# Designing a nanobody against Saci_1285

The target is the UPF0201 protein Saci_1285 from Sulfolobus acidocaldarius.

Target sequence: MTRVIVEAVVKPSEDKDKVINAIRNFFDFDKIREEEHGMEKLLIAESNSLTSLLKLHRLLREQRILDAARKYLMKSIVGSRITFMLNKQVAAIGKLSFIDKEHESPLGPIKVTIDYKDPVIVVDWLTPKTAKGVPLWENAIPPEE

Starting nanobody, numbered sequentially along the chain: QWQLVESGGGLVQAGGSLRLSCTASGFTISKNFFGWYRQTAGNEREWVAFILFDGDTQYADSVKGRFTISRDNAKNTVYLQMNSLKPEDTAVYYCAALVMKGAFLKTYWGQGTPVTVSS

Backbone model:
Amino acid sequence: MTRVIVEAVVKPSEDKDKVINAIRNFFDFDKIREEEHGMEKLLIAESNSLTSLLKLHRLLREQRILDAARKYLMKSIVGSRITFMLNKQVAAIGKLSFIDKEHESPLGPIKVTIDYKDPVIVVDWLTPKTAKGVPLWENAIPPEE
Amino acid sequence: QWQLVESGGGLVQAGGSLRLSCTASGFTISKNFFGWYRQTAGNEREWVAFILFDGDTQYADSVKGRFTISRDNAKNTVYLQMNSLKPEDTAVYYCAALVMKGAFLKTYWGQGTPVTVSS
Repeated sequence: MTRVIVEAVVKPSEDKDKVINAIRNFFDFDKIREEEHGMEKLLIAESNSLTSLLKLHRLLREQRILDAARKYLMKSIVGSRITFMLNKQVAAIGKLSFIDKEHESPLGPIKVTIDYKDPVIVVDWLTPKTAKGVPLWENAIPPEE
Repeated sequence: QWQLVESGGGLVQAGGSLRLSCTASGFTISKNFFGWYRQTAGNEREWVAFILFDGDTQYADSVKGRFTISRDNAKNTVYLQMNSLKPEDTAVYYCAALVMKGAFLKTYWGQGTPVTVSS
């Protein structure tokens, strides 16, 4: 079953609406909820459609980071799941930067989980291989499951 | 070649103020993220403050309301105004430039400036 989940912590010093906006800069979620985790809140945004990632798809091309993002996303596949992290501060200004370790984003990362039966198809859609900066293919959005 | 030079550290009494400066060369401060970190012996560097591309600022909980990060684009300099200093603020303070390198950020560090807050 196709599912996209985006999670981000809201630290006590942060404005919740700014964190929501950082998520919305790349993810068109259908619903969002909060969980209280001590003095922090966890925002959980979700969608059942890969159309929620069309902004991410566009930003990957605009920033010309397809090859580097592909390497990272391919390594992030476990079973039918892709899990990766984005820098929250960079997302807040409408740009993408991947992170490997949570502490690289001092106020916590934005964590993205994509569930799809064959996740390689999703990676091929988001991040085609390139030659001289030009995608070698442009697949249609993968069929929903 | 890039360089980040911090200055303004020193010894100050609790409740006092200091202003740290970080002058950048090889970086344009209006086109990169800049921040301050601090480090005590035997511990990892702790994030203190960021100033983003758009001039928006963020602070660690422990310093919010007491510290202010700012920049002067003409001087290519980032500042940290530290007010109401506490002994717990004693550390070596590092300026950091966070530069987008492809799909990731790369952090460039200054040499650090020591701050001691006596009780």

Every structure and binding outcome here comes from prediction rather than measurement.

Trial 1. What happens when the binder's CDR2 takes Asp54 to Asn and Gln58 to Asn? Asp54 grazes target Ile93, while Gln58 hydrogen-bonds to target Gln89 and rests against Leu107. Prediction: The pair is computed to be neutral, and the starting design stays. Asn54 still grazes Ile93, and the shorter Asn58 keeps Leu107 but loses the hydrogen bond.

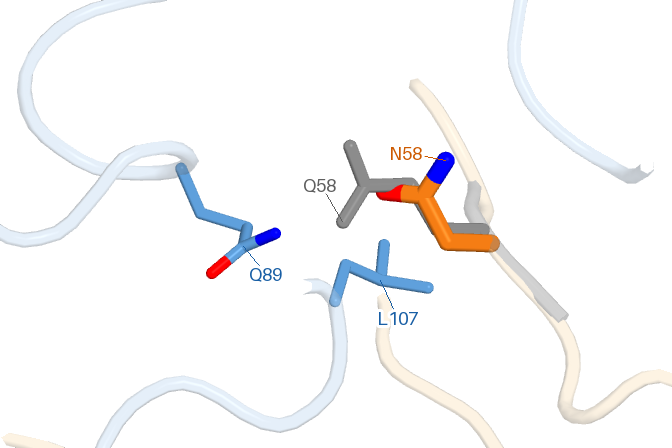
Gln58 to Asn, with the old side chain gray, the new one orange, and target Gln89 and Leu107 blue. Here and below, any dashes link polar atoms that lie close in one sampled model; the text goes by what most predictions agree on, which may be fewer bonds.

Trial 2. How does Asp54 to Asn fare alone, at the edge of target Ile93? Prediction: It is computed to be slightly favorable and enters the running best. Asn54 settles against Ile93, although binder Asp56 loses its salt bridge to target Lys18. An uncharged amide probably suits this hydrophobic neighbor better than a carboxylate.

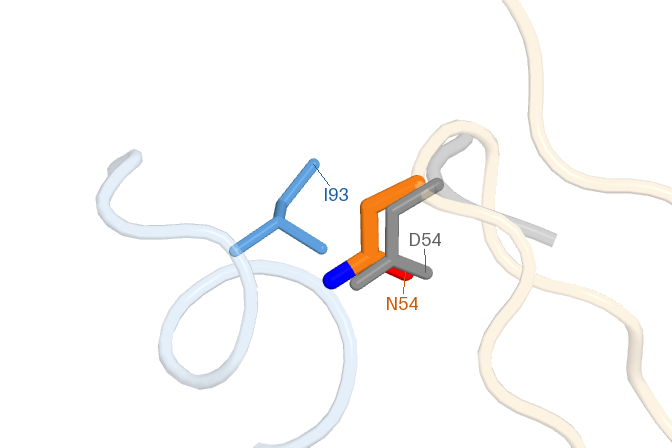
Asp54 to Asn beside target Ile93.

Trial 3. What follows from Phe33 to Val in CDR1 and Phe50 to Met in CDR2? Phe33 covers target Gln89, Val90 and Ile93, and Phe50 meets Gln89 and Pro106. Prediction: Together they are computed to be neutral and are not kept. Met50 preserves the ring's contacts, while Val33 only brushes Val90. New contacts from binder Leu105 to target Asn87 and Ser97 may compensate.

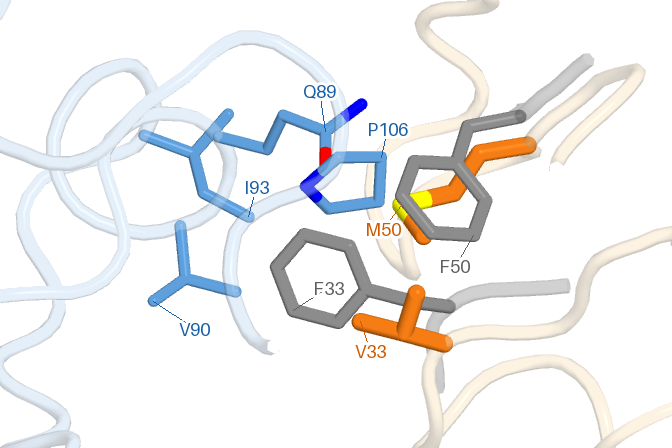
Phe33 to Val and Phe50 to Met, with target Gln89, Val90, Ile93 and Pro106.

Trial 4. What does Asp56 to Gln do in CDR2, where the aspartate now only skims target Lys18? Prediction: With a neutral computed result, the running best stands. Gln56 lightly touches target Lys18 and Ala92, apparently trading one marginal contact for another.

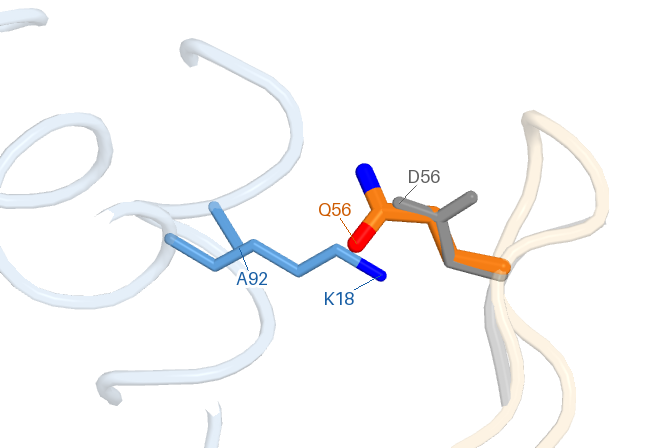
Asp56 to Gln near target Lys18 and Ala92.

Trial 5. How about Phe33 to Leu with Phe104 to Val in CDR3? Phe33 lies on target Gln89, Val90 and Ile93, and Phe104 on Tyr72, Phe98 and Ile99. Prediction: The combination is computed to be unfavorable and is dropped. Leu33 just reaches Gln89, and Val104 retains only Tyr72. Shrinking both rings probably sacrifices too much packing, though neither mutation is isolated.

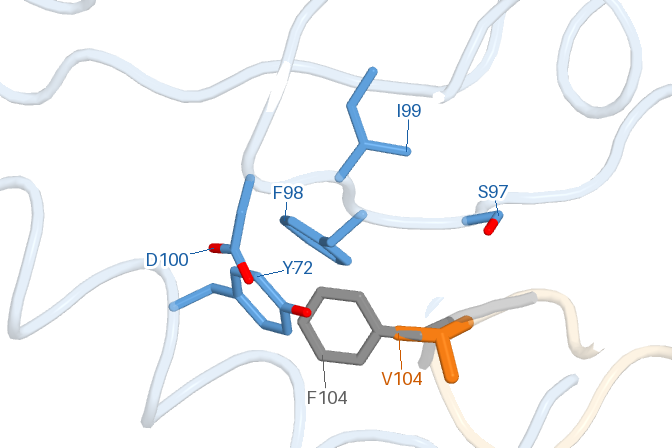
Phe104 to Val, with target Tyr72, Phe98 and Ile99.

Trial 6. What if Phe33 goes to Tyr, adding a hydroxyl to the ring on target Gln89, Val90 and Ile93? Prediction: This is computed to be strongly unfavorable and is discarded. No reliable binding pose emerges. One possibility is that the largely nonpolar patch cannot accommodate a buried hydroxyl.

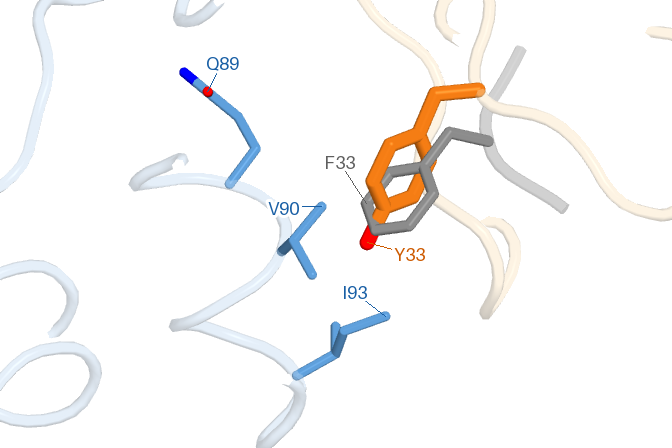
Phe33 to Tyr, with target Gln89, Val90 and Ile93.

Trial 7. What comes of Phe34 to Met in CDR1 and Phe53 to Pro in CDR2? Phe34 has no consistent target contact, while Phe53 leans on target Ile93 and Lys95. Prediction: Computed to be favorable, both join the running best. Met34 stays off the target, Pro53 keeps Ile93, and binder Asp56 regains its salt bridge to target Lys18. Proline may stiffen the loop, or methionine may adjust the binder's internal packing.

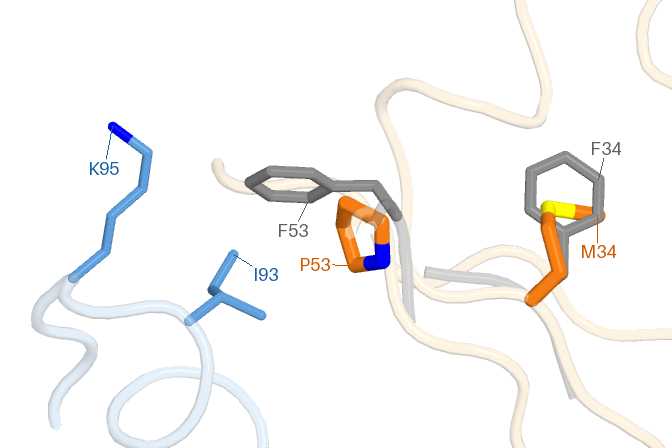
Phe34 to Met and Phe53 to Pro, with target Ile93 and Lys95.

Trial 8. How does Gln58 to Asn combine with Met100 to Leu in CDR3? Gln58 hydrogen-bonds to target Gln89 and packs against it and Leu107, while Met100 touches target Val90 and Lys95. Prediction: The net effect is computed to be neutral, so the pair is set aside. Asn58 keeps the bond but packs only against Leu107, and Leu100 exchanges Val90 for target Ser97. Gains and losses may cancel.

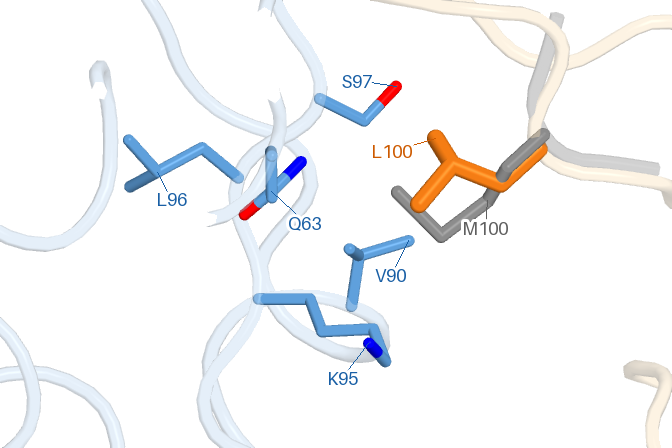
Met100 to Leu among target Val90, Lys95 and Ser97.

Trial 9. What is the effect of Phe104 to Tyr, where the ring meets target Tyr72 and Phe98? Prediction: The mutation is computed to be neutral and is not retained. Tyr104 holds Phe98 but leaves Tyr72. Keeping an aromatic ring against Phe98 may be sufficient.

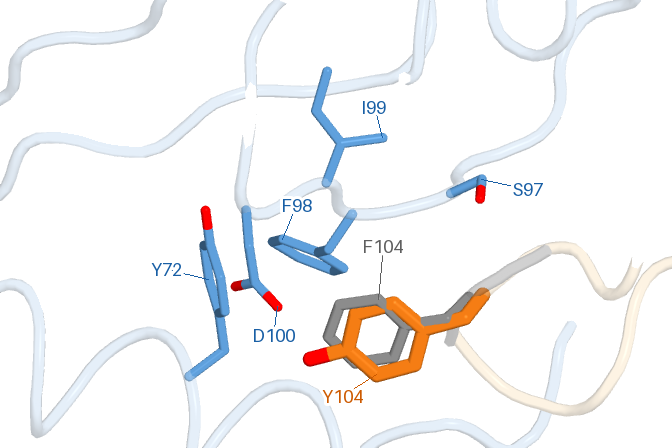
Phe104 to Tyr, with target Tyr72 and Phe98.

Trial 10. What about Gln58 to Asn with Gly102 to Ser in CDR3? Gln58 engages target Gln89 and Leu107, and Gly102 grazes target Ile65. Prediction: The running best is unchanged, as the pair is computed to be neutral. Asn58 keeps both partners and the hydrogen bond. Ser102 only brushes target Ile65 and Ala68, probably adding little.

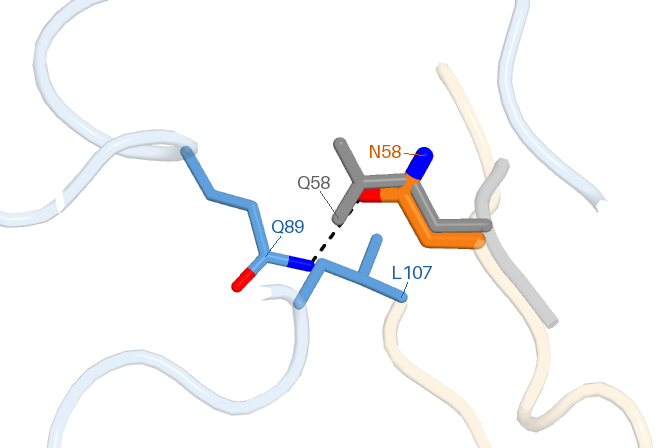
Gln58 to Asn beside target Gln89 and Leu107.

Trial 11. How does Gln58 to Thr fare in place of the amide that contacts target Gln89 and Leu107? Prediction: Threonine is computed to be unfavorable and is dropped. It still hydrogen-bonds to Gln89 and touches Leu107, but neither it nor binder Leu52 packs against Gln89, and the salt bridge to target Lys18 goes. A short, branched side chain may fit poorly even with the hydrogen bond intact.

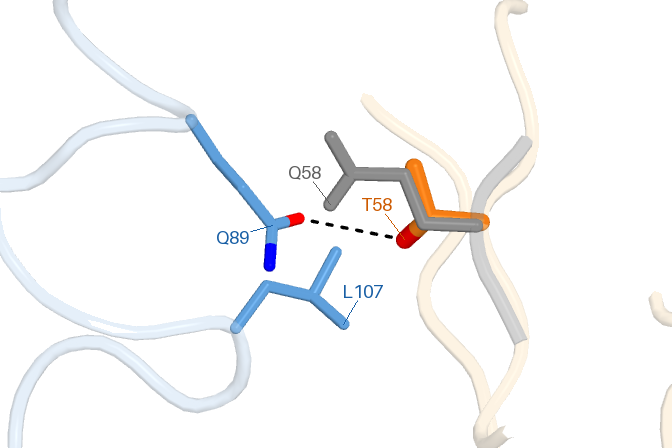
Gln58 to Thr, with target Gln89 and Leu107.

Trial 12. What happens with Gln58 to Asp plus Phe104 to Tyr? Gln58 sits against target Gln89 and Leu107, and Phe104 against target Tyr72 and Phe98. Prediction: The pair is computed to be strongly unfavorable and is discarded, with no dependable pose. Since Tyr104 alone is neutral, suspicion falls on the negative charge of Asp58, or on the combination.

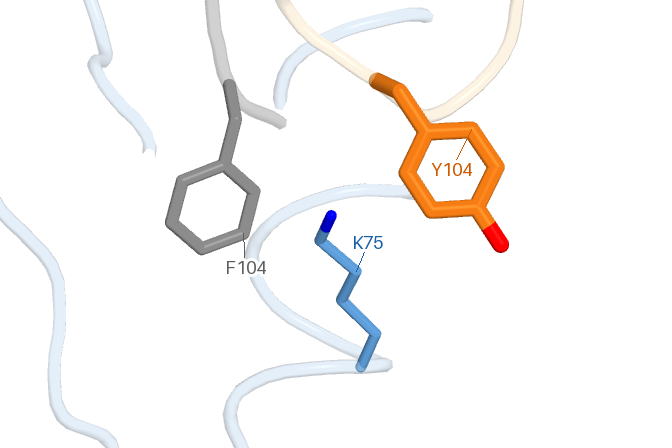
Phe104 to Tyr near target Lys75, with the old binder laid onto the new pose.

Trial 13. What do Phe33 to Val and Gln58 to Tyr do together? Both original residues touch target Gln89, with Phe33 also on Val90 and Ile93, and Gln58 on Leu107. Prediction: They are computed to be unfavorable and are not kept. Val33 merely skims Val90, Tyr58 keeps only Leu107, and binder Tyr59 and Asp61 lose hydrogen bonds to target Ser13. Releasing Gln89 from both positions may loosen the interface.

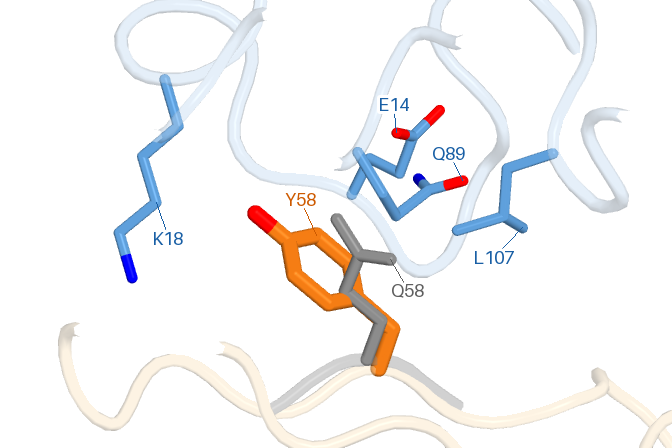
Gln58 to Tyr, with target Glu14, Lys18, Gln89 and Leu107.

Trial 14. What does Met100 to Leu do alone, replacing a side chain on target Val90 and Lys95? Prediction: Leucine is computed to be favorable and is carried forward. It packs only against Lys95, so the contacts do not explain the gain. The comparison with trial 8 suggests that Asn58 masks the benefit there.

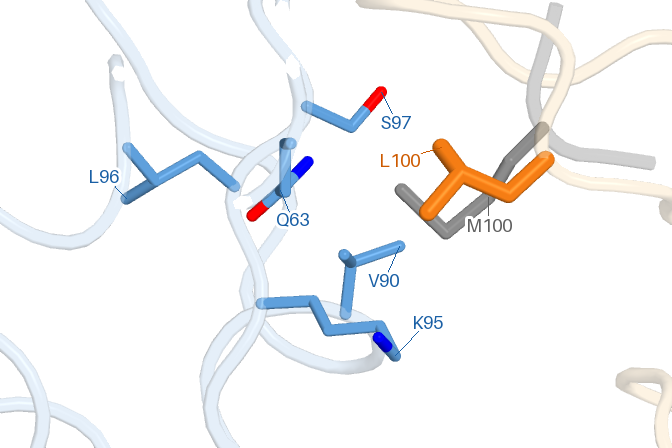
Met100 to Leu, with target Val90, Lys95 and Ser97.

Trial 15. What follows from Tyr59 to Leu in CDR2 and Gly102 to Tyr? The Tyr59 backbone hydrogen-bonds to target Ser13, and Gly102 lightly touches target Gln63, Ile65 and Leu96. Prediction: Computed to be neutral, the pair is left behind. Leu59 preserves the backbone bond. Tyr102 rests on target Ile65 and Ala68, a gain perhaps offset as binder Phe104 leaves target Tyr72.

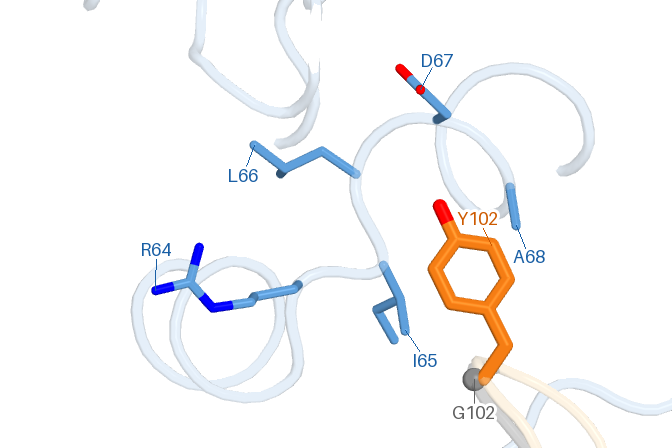
Gly102 to Tyr beside target Ile65 and Ala68.

Trial 16. How about Leu52 to Tyr in CDR2, where leucine lies against target Gln89 and Ile93? Prediction: The mutation is computed to be unfavorable, and leucine stays. Tyr52 keeps both contacts, but binder Pro53 and Asn54 lose Ile93, and Asp56 loses its salt bridge. The larger ring probably displaces the rest of the loop.

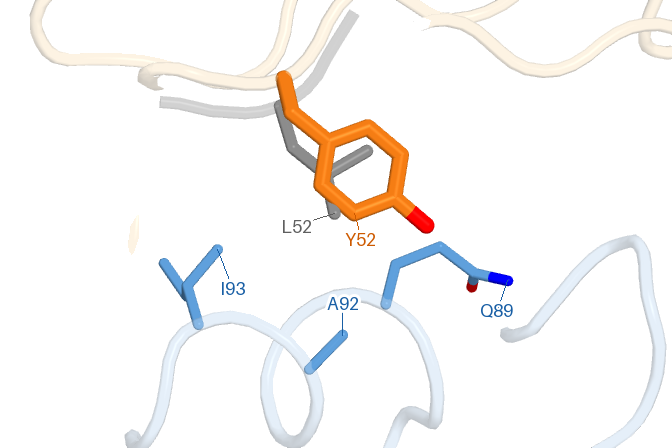
Leu52 to Tyr, with target Gln89, Ala92 and Ile93.

Trial 17. What if Tyr59, whose backbone bonds to target Ser13, goes to Val? Prediction: Valine is computed to be neutral and is not adopted. The hydrogen bond persists, as it does with leucine, likely because a main-chain contact depends little on the side chain.

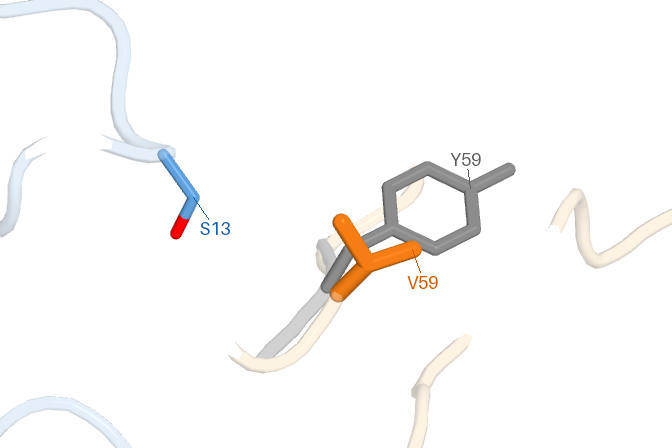
Tyr59 to Val beside target Ser13.

Trial 18. What comes of Gln58 to Leu with Ala103 to Tyr in CDR3? Gln58 hydrogen-bonds to target Gln89 and touches Leu107, while Ala103 meets target Ile65 and bonds through its backbone to Ser97 and Phe98. Prediction: This pair is computed to be strongly unfavorable and is dropped. Leu58 keeps the packing but loses the hydrogen bond. Tyr103 adds packing against target Ala68, Tyr72 and Phe98, while binder Phe104 loses Tyr72. The missing bond, crowding in CDR3, or both may be responsible.

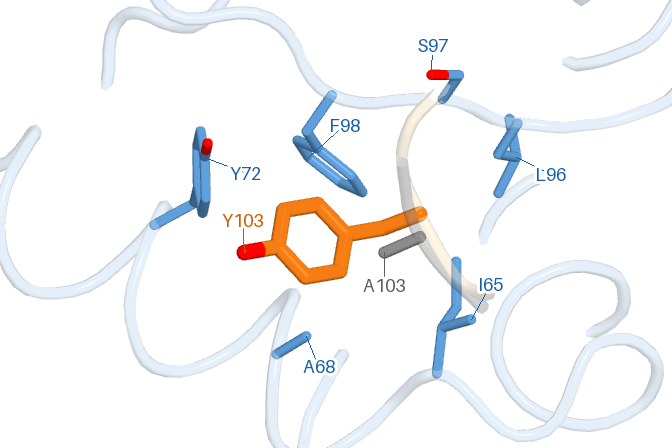
Ala103 to Tyr among target Ile65, Ala68, Tyr72 and Phe98.

The overall best design comes from trial 14 and carries Phe34 to Met, Phe53 to Pro, Asp54 to Asn and Met100 to Leu. It is computed to be far more favorable than the start, with a confidently modelled interface.

Final sequence: QWQLVESGGGLVQAGGSLRLSCTASGFTISKNFMGWYRQTAGNEREWVAFILPNGDTQYADSVKGRFTISRDNAKNTVYLQMNSLKPEDTAVYYCAALVLKGAFLKTYWGQGTPVTVSS

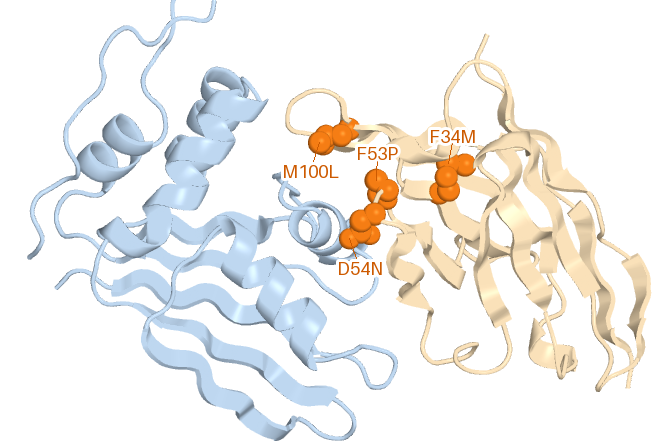
The final complex, with the target pale blue, the binder pale orange and the mutated side chains as orange spheres.

What does this target want from a binder? The predictions favor covering the helical patch of target Gln89, Val90 and Ile93 with binder Phe33 and Leu52, flanked by compact, uncharged Pro53 and Asn54, though proline is tested only alongside Met34. At binder position 58 they favor glutamine, which both hydrogen-bonds to and packs against target Gln89. Binder Trp47 and Phe50 supply nonpolar contact with the target loop at Pro106 and Leu107. On the polar side, binder Asp56 pairs with target Lys18, while binder Asp61, Lys64 and the backbone of residue 59 hold target Ser13.

In CDR3, the predictions favor Leu100 against target Lys95, a small Ala103 whose backbone pairs with target Phe98, and an aromatic residue at 104. They disfavor tyrosine at binder positions 33 and 52 and threonine at 58. Paired mutations also caution against aspartate, tyrosine or leucine at 58, tyrosine at 103, and shrinking Phe33 and Phe104 together.